User: The target is a DUF3347 domain-containing protein from Flavobacteriaceae: MRKTILTFLFVTCCISMNAQSTIDRATIKSSPDQVAEFCMEDIKLLSENFNQITDKQVKALYNLFEIKYTALSKDLTEKELTDLTNSIKERTKIVLGDDLYIEVSQNQDLFYRITGLAYLAQE

The starting antibody Fv, numbered sequentially along each chain, is: VH: QVQLVQSGAEVQKPGASVKVSCKASGYNFREGAMNWVRQATGQGLEWMGWMEDSIDEEGYAQKFQGRVTLTRNTSISTAYMELTSLRSEDTAVYYCATPPGKYGYYVALMGYWGQGTLVTVSS VL: DIQLTQSPSSLSASVGDSVTITCRASQGIGNELAWYQQRPGKVPEVLIYAASNLQSGVPSRFSGSGSGTDFTLTISSLQPEDVATYYCQKYLGTTSTFGQGTRLEIK

Here is the predicted structure of the unmutated complex.
């Protein structure tokens, strides 16, 4: 009974956490050859939640996420991480435009994931 | 260290065009924003526009819309500003500028400046 | 287009004084305002961004405050090297604008 309960909770937690969960920083640092895969996952999550995102916007966001994951694969100071996430956030707003950006920002878990704000959001 | 080196002074006649170059070093030129600002002698700063290739975005001040064209040659890390239909009022020093910090926080914030290029328009 | 109006247009003060320069936006711009210093014969340099954040390497005697439409740059304990023209800049959205400038002289 105890093992069965733990196994069930583990499977349920993993499924729930994978929906829009931020990729662990240690995983990013240990897998620098997987930056393209990380970028495509972010694009997939965005496209699944917001079907009005255009091909032009997808191309721009892919380049932006490549910058994000490439930088996150390195050791960053707290200031550099703040500058990176604010840079990604501003450029995401420019690419999406104000209306779509507001809609995306209301999906906080996804927004924190794609901008990298999840790596700063410790209170 | 970011350095921006601009082309030399220009003398032009009314109705002509001018193209000012700005060579960047120590900066991820393909991914960064480039701003252009001018200043007539004894006058204030006028923002002209910006562009960023990585997200395929640009913006121009309304005053210059239709007369200014911003371009880049990323293979030589050089940005260009072309101003057409020159008038005597266009006599000014023209600056290129990039955002401060490693990741270019705000696209229109100008932390690193070129040395300026004097463009004189006289009949 | 959003307009920025600086006050005063010029001022004269003594070394050690505290001086204040204001910038008013014609519409709300949140905190997306920067302050620049341009010393005579030099290129402009950013001092303050996001209304109140000091740019790296800028002396702590410079400070900024405000949000929305009303913004202030304060220089405490004025130094001789602070002779310059000071500009505010809004960078909200994809376009930008400068204020007309404030010329500071030392008596």
């Amino acid at each position: 009974m105890r093992k069965t309960i733990l196994t069930f909770l583990f499977v349920t937690c993993c499924i729930s956490m994978n929906a829009q969960s931020t990729i662990d920083r240690a995983t990013i640092k240990s897998s620098p050859d997987q930056v393209a895969e990380f970028c495509m996952e972010d694009i997939k999550l965005l496209s699944e939640n917001f079907n009005q995102i255009t091909d032009k916007q997808v191309k721009a966001l892919y380049n932006l996420f490549e910058i994000k994951y490439t930088a996150l694969s390195k050791d960053l100071t707290e200031k550099e991480l703040t500058d990176l996430t604010n840079s990604i956030k501003e450029r995401t707003k420019i690419v999406l435009g104000d209306d779509l950006y507001i809609e995306v920002s209301q999906n906080q878990d996804l927004f924190y994931r794609i901008t990298g704000l999840a790596y700063l959001a410790q209170e | 260290q970011v350095q921006l080196v601009q082309s030399g002074a220009e003398v032009q006649k009314p109705g002509a065009s001018v193209k000012v170059s700005c060579k960047a070093s120590g900066y991820n030129f393909r991914e960064g924003a480039m701003n252009w600002v001018r200043q007539a002698t004894g006058q204030g700063l006028e923002w002209m526009g910006w562009m960023e290739d990585s997200i395929d975005e640009e913006g121009y001040a309304q005053k210059f819309q239709g007369r200014v064209t911003l371009t880049r040659n990323t293979s030589i890390s050089t940005a260009y500003m072309e101003l057409t239909s020159l008038r005597s009022e266009d006599t000014a020093v023209y600056y290129c500028a990039t955002p401060p910090g490693k990741y270019g926080y705000y696209v229109a914030l100008m932390g690193y400046w070129g040395q300026g290029t004097l463009v004189t328009v006289s009949s | 287009d959003i307009q920025l109006t600086q006050s005063p247009s010029s001022l004269s003060a003594s070394v050690g004084d505290s001086v204040t320069i204001t910038c008013r936006a014609s519409q709300g711009i949140g905190n997306e305002l920067a302050w620049y210093q341009q010393r005579p014969g030099k290129v402009p340099e950013v001092l303050i961004y996001a209304a109140s954040n000091l740019q790296s390497g800028v002396p702590s005697r410079f400070s900024g405050s405000g949000s929305g439409t009303d913004f202030t740059l304060t220089i405490s304990s004025l130094q001789p090297e602070d002779v310059a023209t000071y500009y505010c800049q809004k960078y909200l959205g994809t376009t930008s604008t400068f204020g007309q400038g404030t010329r500071l002289e030392i008596k």

Reply: Nothing here is measured; all structures and effects on binding are model predictions.

User: Would you keep or drop the mutant with isoleucine in place of heavy Val107?

Reply: Keep it; predicted binding improves, making it the current lead. This CDR-H3 residue still packs against target Glu90 and Arg91, but loses its Ile94 contact and backbone hydrogen bond to Glu90. The contacts don't explain the gain.

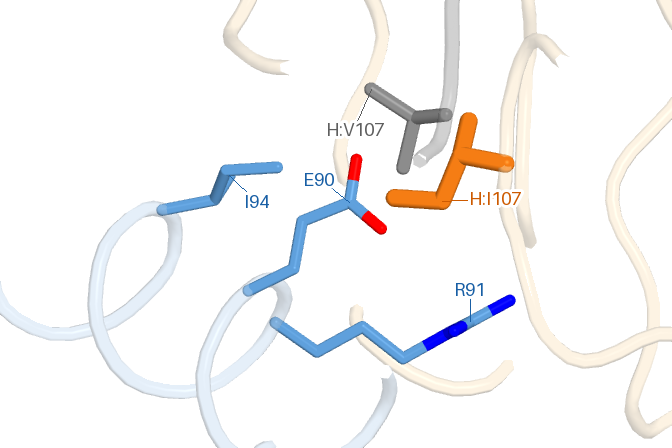
Isoleucine (orange) replaces heavy Val107 (gray) beside target Glu90, Arg91 and Ile94 (blue). In every panel, a dashed line is a polar contact in that particular model; the text follows the consensus of the predictions, so the two can differ.

User: Assume serine in place of heavy Tyr106. Is binding predicted to drop?

Reply: No, it's predicted to stay about level, so the lead stands. Tyrosine hydrogen-bonds to target Asp83 and rests against it and Asn86. Serine bonds to target Glu90 instead, which may compensate.

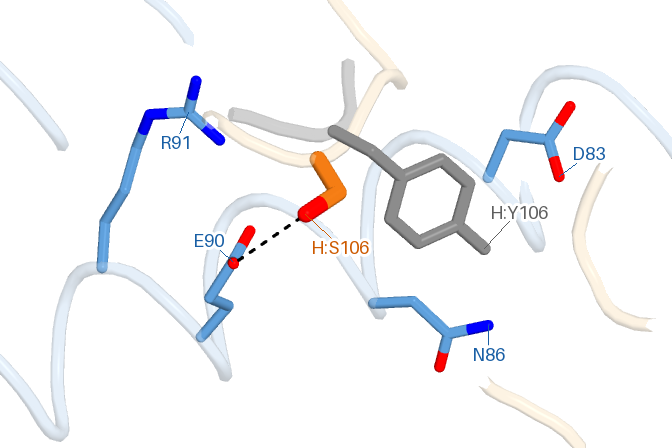
Serine replaces heavy Tyr106 near target Asp83, Asn86 and Glu90.

User: Should I expect phenylalanine in place of heavy Glu57 to change binding?

Reply: Yes, for the worse, the model predicts. Both residues contact target Ile94 from CDR-H2, so extra hydrophobic bulk apparently adds little. Heavy Tyr103 also loses touch with target Leu76.

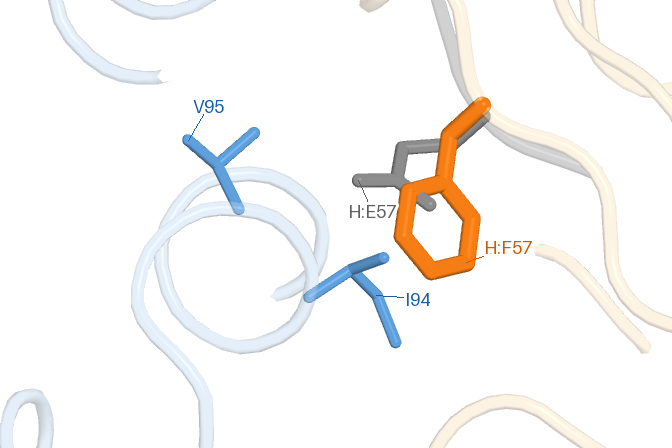
Phenylalanine replaces heavy Glu57 near target Ile94 and Val95.

User: How would binding shift with methionine in place of heavy Trp50?

Reply: It's predicted to weaken. Tryptophan in CDR-H2 lies against target Ile94, while methionine makes no lasting contact. Light Thr94 now reaches that isoleucine, but seems a poor substitute for the broad ring.

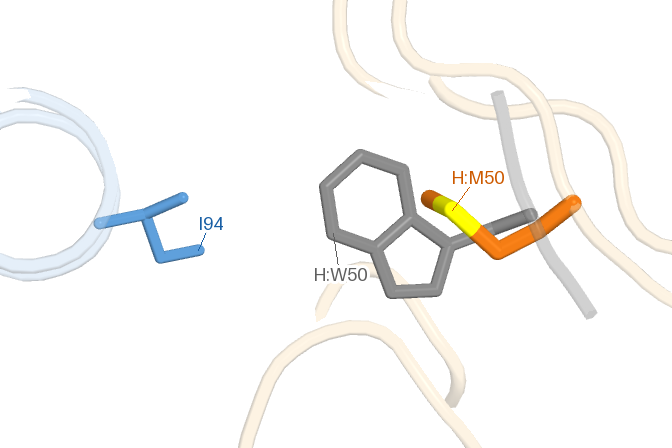
Methionine replaces heavy Trp50 near target Ile94.

User: Would you keep leucine in place of heavy Tyr106?

Reply: Drop it; predicted binding suffers badly. Leucine loses the contacts with target Asp83 and Asn86 and only grazes Ser87. Since serine is tolerated, this polar patch probably needs hydrogen bonding more than bulk.

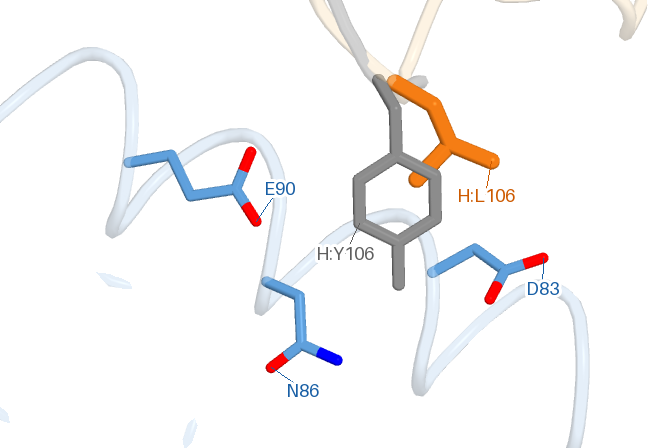
Leucine replaces heavy Tyr106 near target Asp83, Asn86 and Glu90.

User: Assume arginine in place of heavy Lys102, histidine in place of heavy Tyr106 and glutamine in place of light Tyr49. Does predicted binding drop?

Reply: Yes, it's predicted to drop. Arginine skims target Ser87 where lysine skimmed Glu80, and histidine trades target Asp83 and Asn86 for a hydrogen bond to Glu90. Glutamine, in the framework, loses tyrosine's packing on target Lys79 and bond to Asp83. Losing both bonds to Asp83 may matter, but no mutation can be singled out.

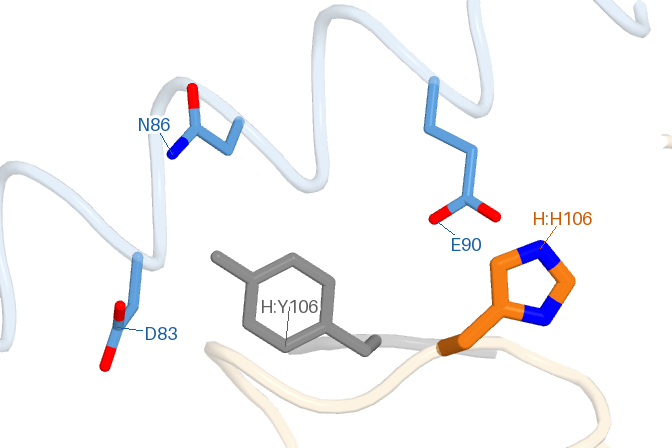
Histidine replaces heavy Tyr106 near target Asp83, Asn86 and Glu90.

User: Should I expect serine in place of light Gly93 to leave binding intact?

Reply: No, expect a change for the worse. This CDR-L3 glycine only brushes target Glu90 and Ile94, and serine has no stable contact. Such small differences explain little; the loop may need glycine's flexibility.

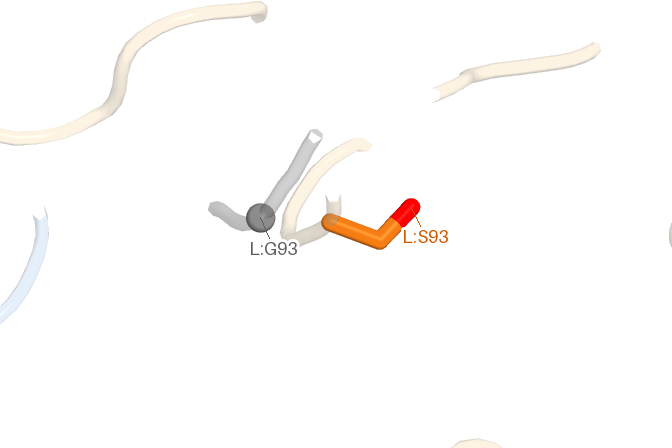
Serine replaces light Gly93, with no target residue close enough to show.

User: How would binding shift with glutamine in place of heavy Glu31, tryptophan in place of heavy Ile55 and arginine in place of light Tyr91?

Reply: It's predicted to weaken sharply, and the model finds no reliable arrangement for the complex. In the lead, heavy Glu31 touches target Ile67, light Tyr91 grazes Glu90, and heavy Ile55 nestles among Ala60, Leu64, Arg91 and Val95. Tryptophan may overcrowd that mostly hydrophobic site, though any of the mutations could be responsible.

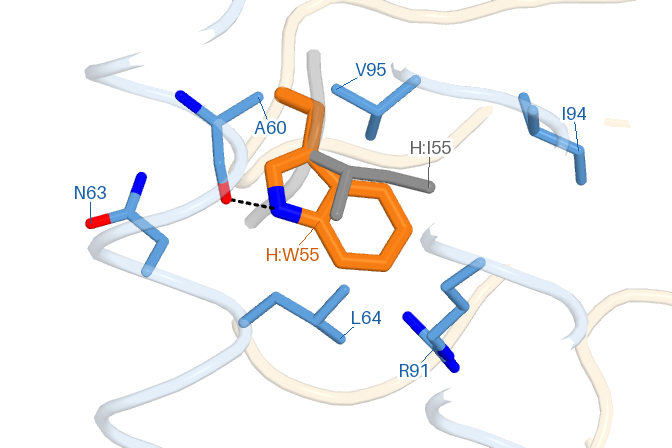
Tryptophan replaces heavy Ile55 near target Ala60, Leu64, Arg91 and Val95.

User: Would you keep a mutant with lysine in place of heavy Ser54, serine in place of heavy Tyr105 and threonine in place of heavy Tyr106?

Reply: Either way; predicted binding hardly shifts, and the lead stays. Lysine keeps the backbone bond to target Asn63 and adds contact with Ile67. Heavy Ser105 gives up a backbone bond to target Arg91 but bonds to Asp83 and touches Asn86 and Ser87. Threonine leaves Asp83 and Asn86 for a backbone bond to Glu90, while heavy Lys102 gains a salt bridge with target Glu80. Gains and losses seem to cancel.

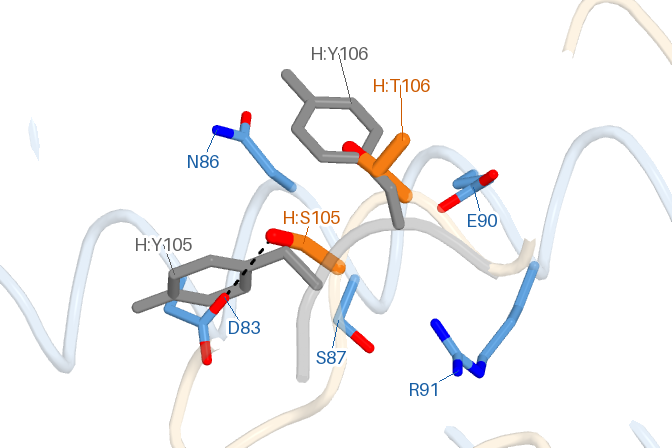
Serine and threonine replace heavy Tyr105 and Tyr106 near target Asp83, Asn86 and Glu90, with the old binder overlaid on the new pose.

User: Assume glutamine in place of heavy Glu52. Is binding predicted to drop?

Reply: Yes, steeply, and no trustworthy pose emerges. This CDR-H2 glutamate forms a salt bridge with target Arg91. Glutamine is similar in size but neutral, so the charge appears essential.

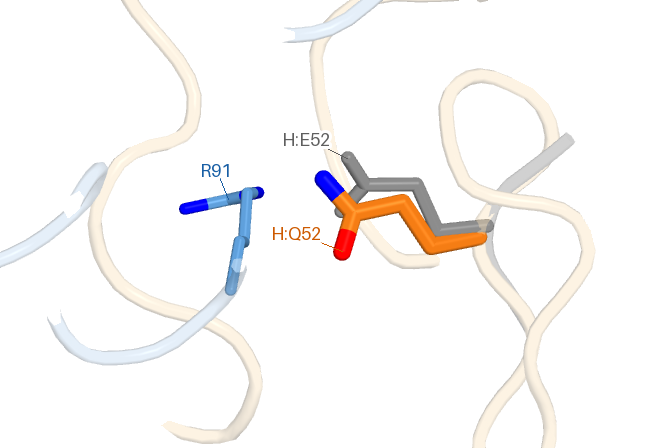
Glutamine replaces heavy Glu52 near target Arg91, with the mutant overlaid on the earlier pose.

User: Should I expect a change with valine in place of heavy Ser54, phenylalanine in place of heavy Tyr103 and asparagine in place of heavy Tyr105?

Reply: Expect a change for the better; this becomes the current lead. Valine retains the backbone bond to target Asn63 and adds hydrophobic contact with Leu64 and Ile67. Phenylalanine sits against target Ala71, Glu80, Asp83 and Leu84, with a backbone bond to Ser87, whereas tyrosine lay on Lys74 and Leu76. Asparagine swaps a backbone bond to target Arg91 for a hydrogen bond to Asp83, also touching Asn86 and Ser87. Heavy Lys102 pairs with target Glu80. The credit can't be divided among the mutations.

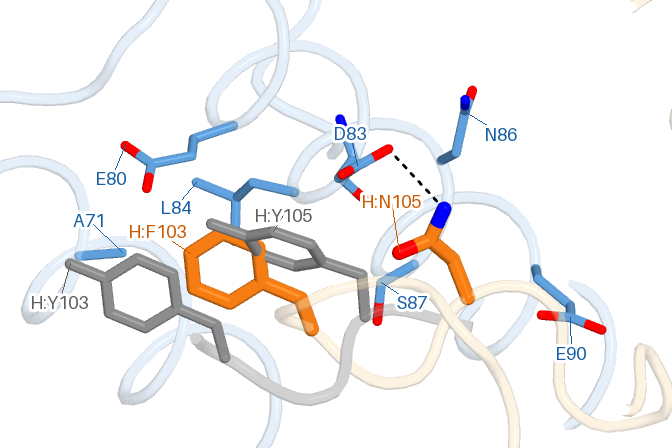
Phenylalanine and asparagine replace heavy Tyr103 and Tyr105 near target Ala71, Asp83, Leu84 and Asn86.

User: How would binding shift with aspartate in place of heavy Glu52?

Reply: It's predicted to strengthen, so this mutant takes the lead. The salt bridge with target Arg91 survives. That arginine gains packing from heavy Val54 and a backbone bond from heavy Phe103, while losing one from heavy Glu31. The shorter acid may let the loops fit more closely around it.

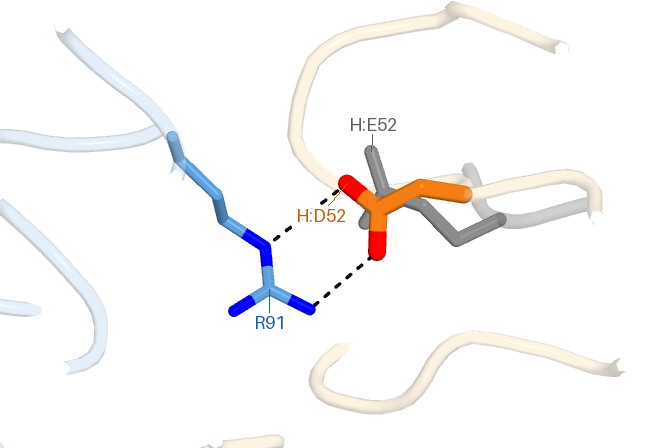
Aspartate replaces heavy Glu52 beside target Arg91.

User: Would you keep tyrosine in place of heavy Ile107?

Reply: Drop it; predicted binding suffers. Both residues make a backbone bond to target Glu90, but tyrosine packs against Ile94 rather than Glu90 and Arg91. Heavy Gly104 also loses its backbone bond to Arg91, suggesting the ring is too bulky.

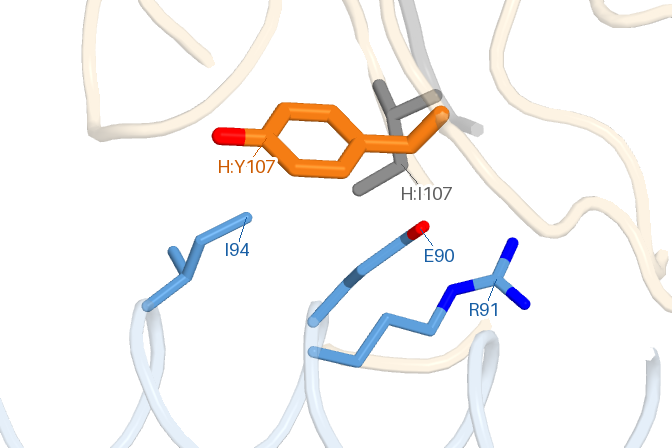
Tyrosine replaces heavy Ile107 near target Glu90, Arg91 and Ile94.

User: Assume glutamate in place of heavy Asp52, asparagine in place of heavy Phe103 and phenylalanine in place of light Leu92. Does predicted binding drop?

Reply: Yes, by a large margin. Glutamate still pairs with target Arg91, but reverses a favorable mutation. Asparagine loses the ring's packing and merely brushes target Ser87. Light Phe92 grazes target Lys93, whereas leucine rested on Glu90. The salt bridge from heavy Lys102 to target Glu80 also disappears. Losing the ring plausibly contributes, though that mutation isn't isolated.

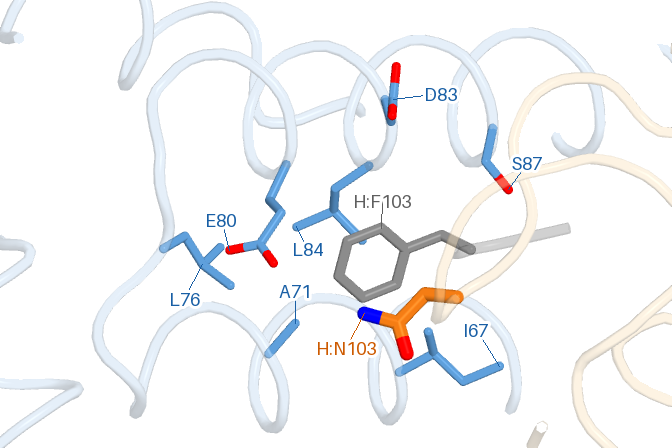
Asparagine replaces heavy Phe103 near target Ala71, Glu80, Leu84 and Ser87.

User: Which design comes out best overall?

Reply: The one carrying heavy Asp52, Val54, Phe103, Asn105 and Ile107, with the light chain unchanged. It has a confidently modelled interface and is predicted to bind far better than the start: VH: QVQLVQSGAEVQKPGASVKVSCKASGYNFREGAMNWVRQATGQGLEWMGWMDDVIDEEGYAQKFQGRVTLTRNTSISTAYMELTSLRSEDTAVYYCATPPGKFGNYIALMGYWGQGTLVTVSS VL: DIQLTQSPSSLSASVGDSVTITCRASQGIGNELAWYQQRPGKVPEVLIYAASNLQSGVPSRFSGSGSGTDFTLTISSLQPEDVATYYCQKYLGTTSTFGQGTRLEIK

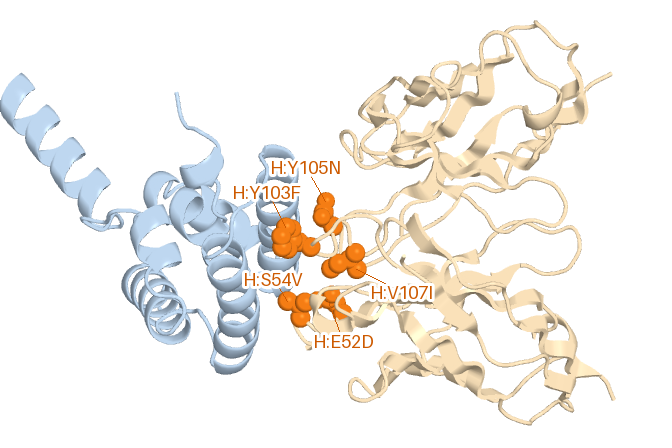
The final complex shows the target in pale blue, the binder in pale orange and the mutated side chains as orange spheres.

User: What does this target want from a binder?

Reply: The predictions favor CDR-H2 and CDR-H3 gripping its helices around target Arg91. They prefer an acid at heavy 52, ideally aspartate, isoleucine at heavy 107, tryptophan at heavy 50 against target Ile94, and a hydroxyl-bearing residue at heavy 106.

With less certainty, since these changed only in groups, they favor branched hydrophobic residues at heavy 54 and 55, an aromatic ring at heavy 103 against target Ala71 and Leu84, and a small polar residue at heavy 105 facing target Asp83.

They argue against neutralizing heavy 52, putting leucine at heavy 106, adding rings at heavy 57 or 107, and replacing light Gly93 with serine.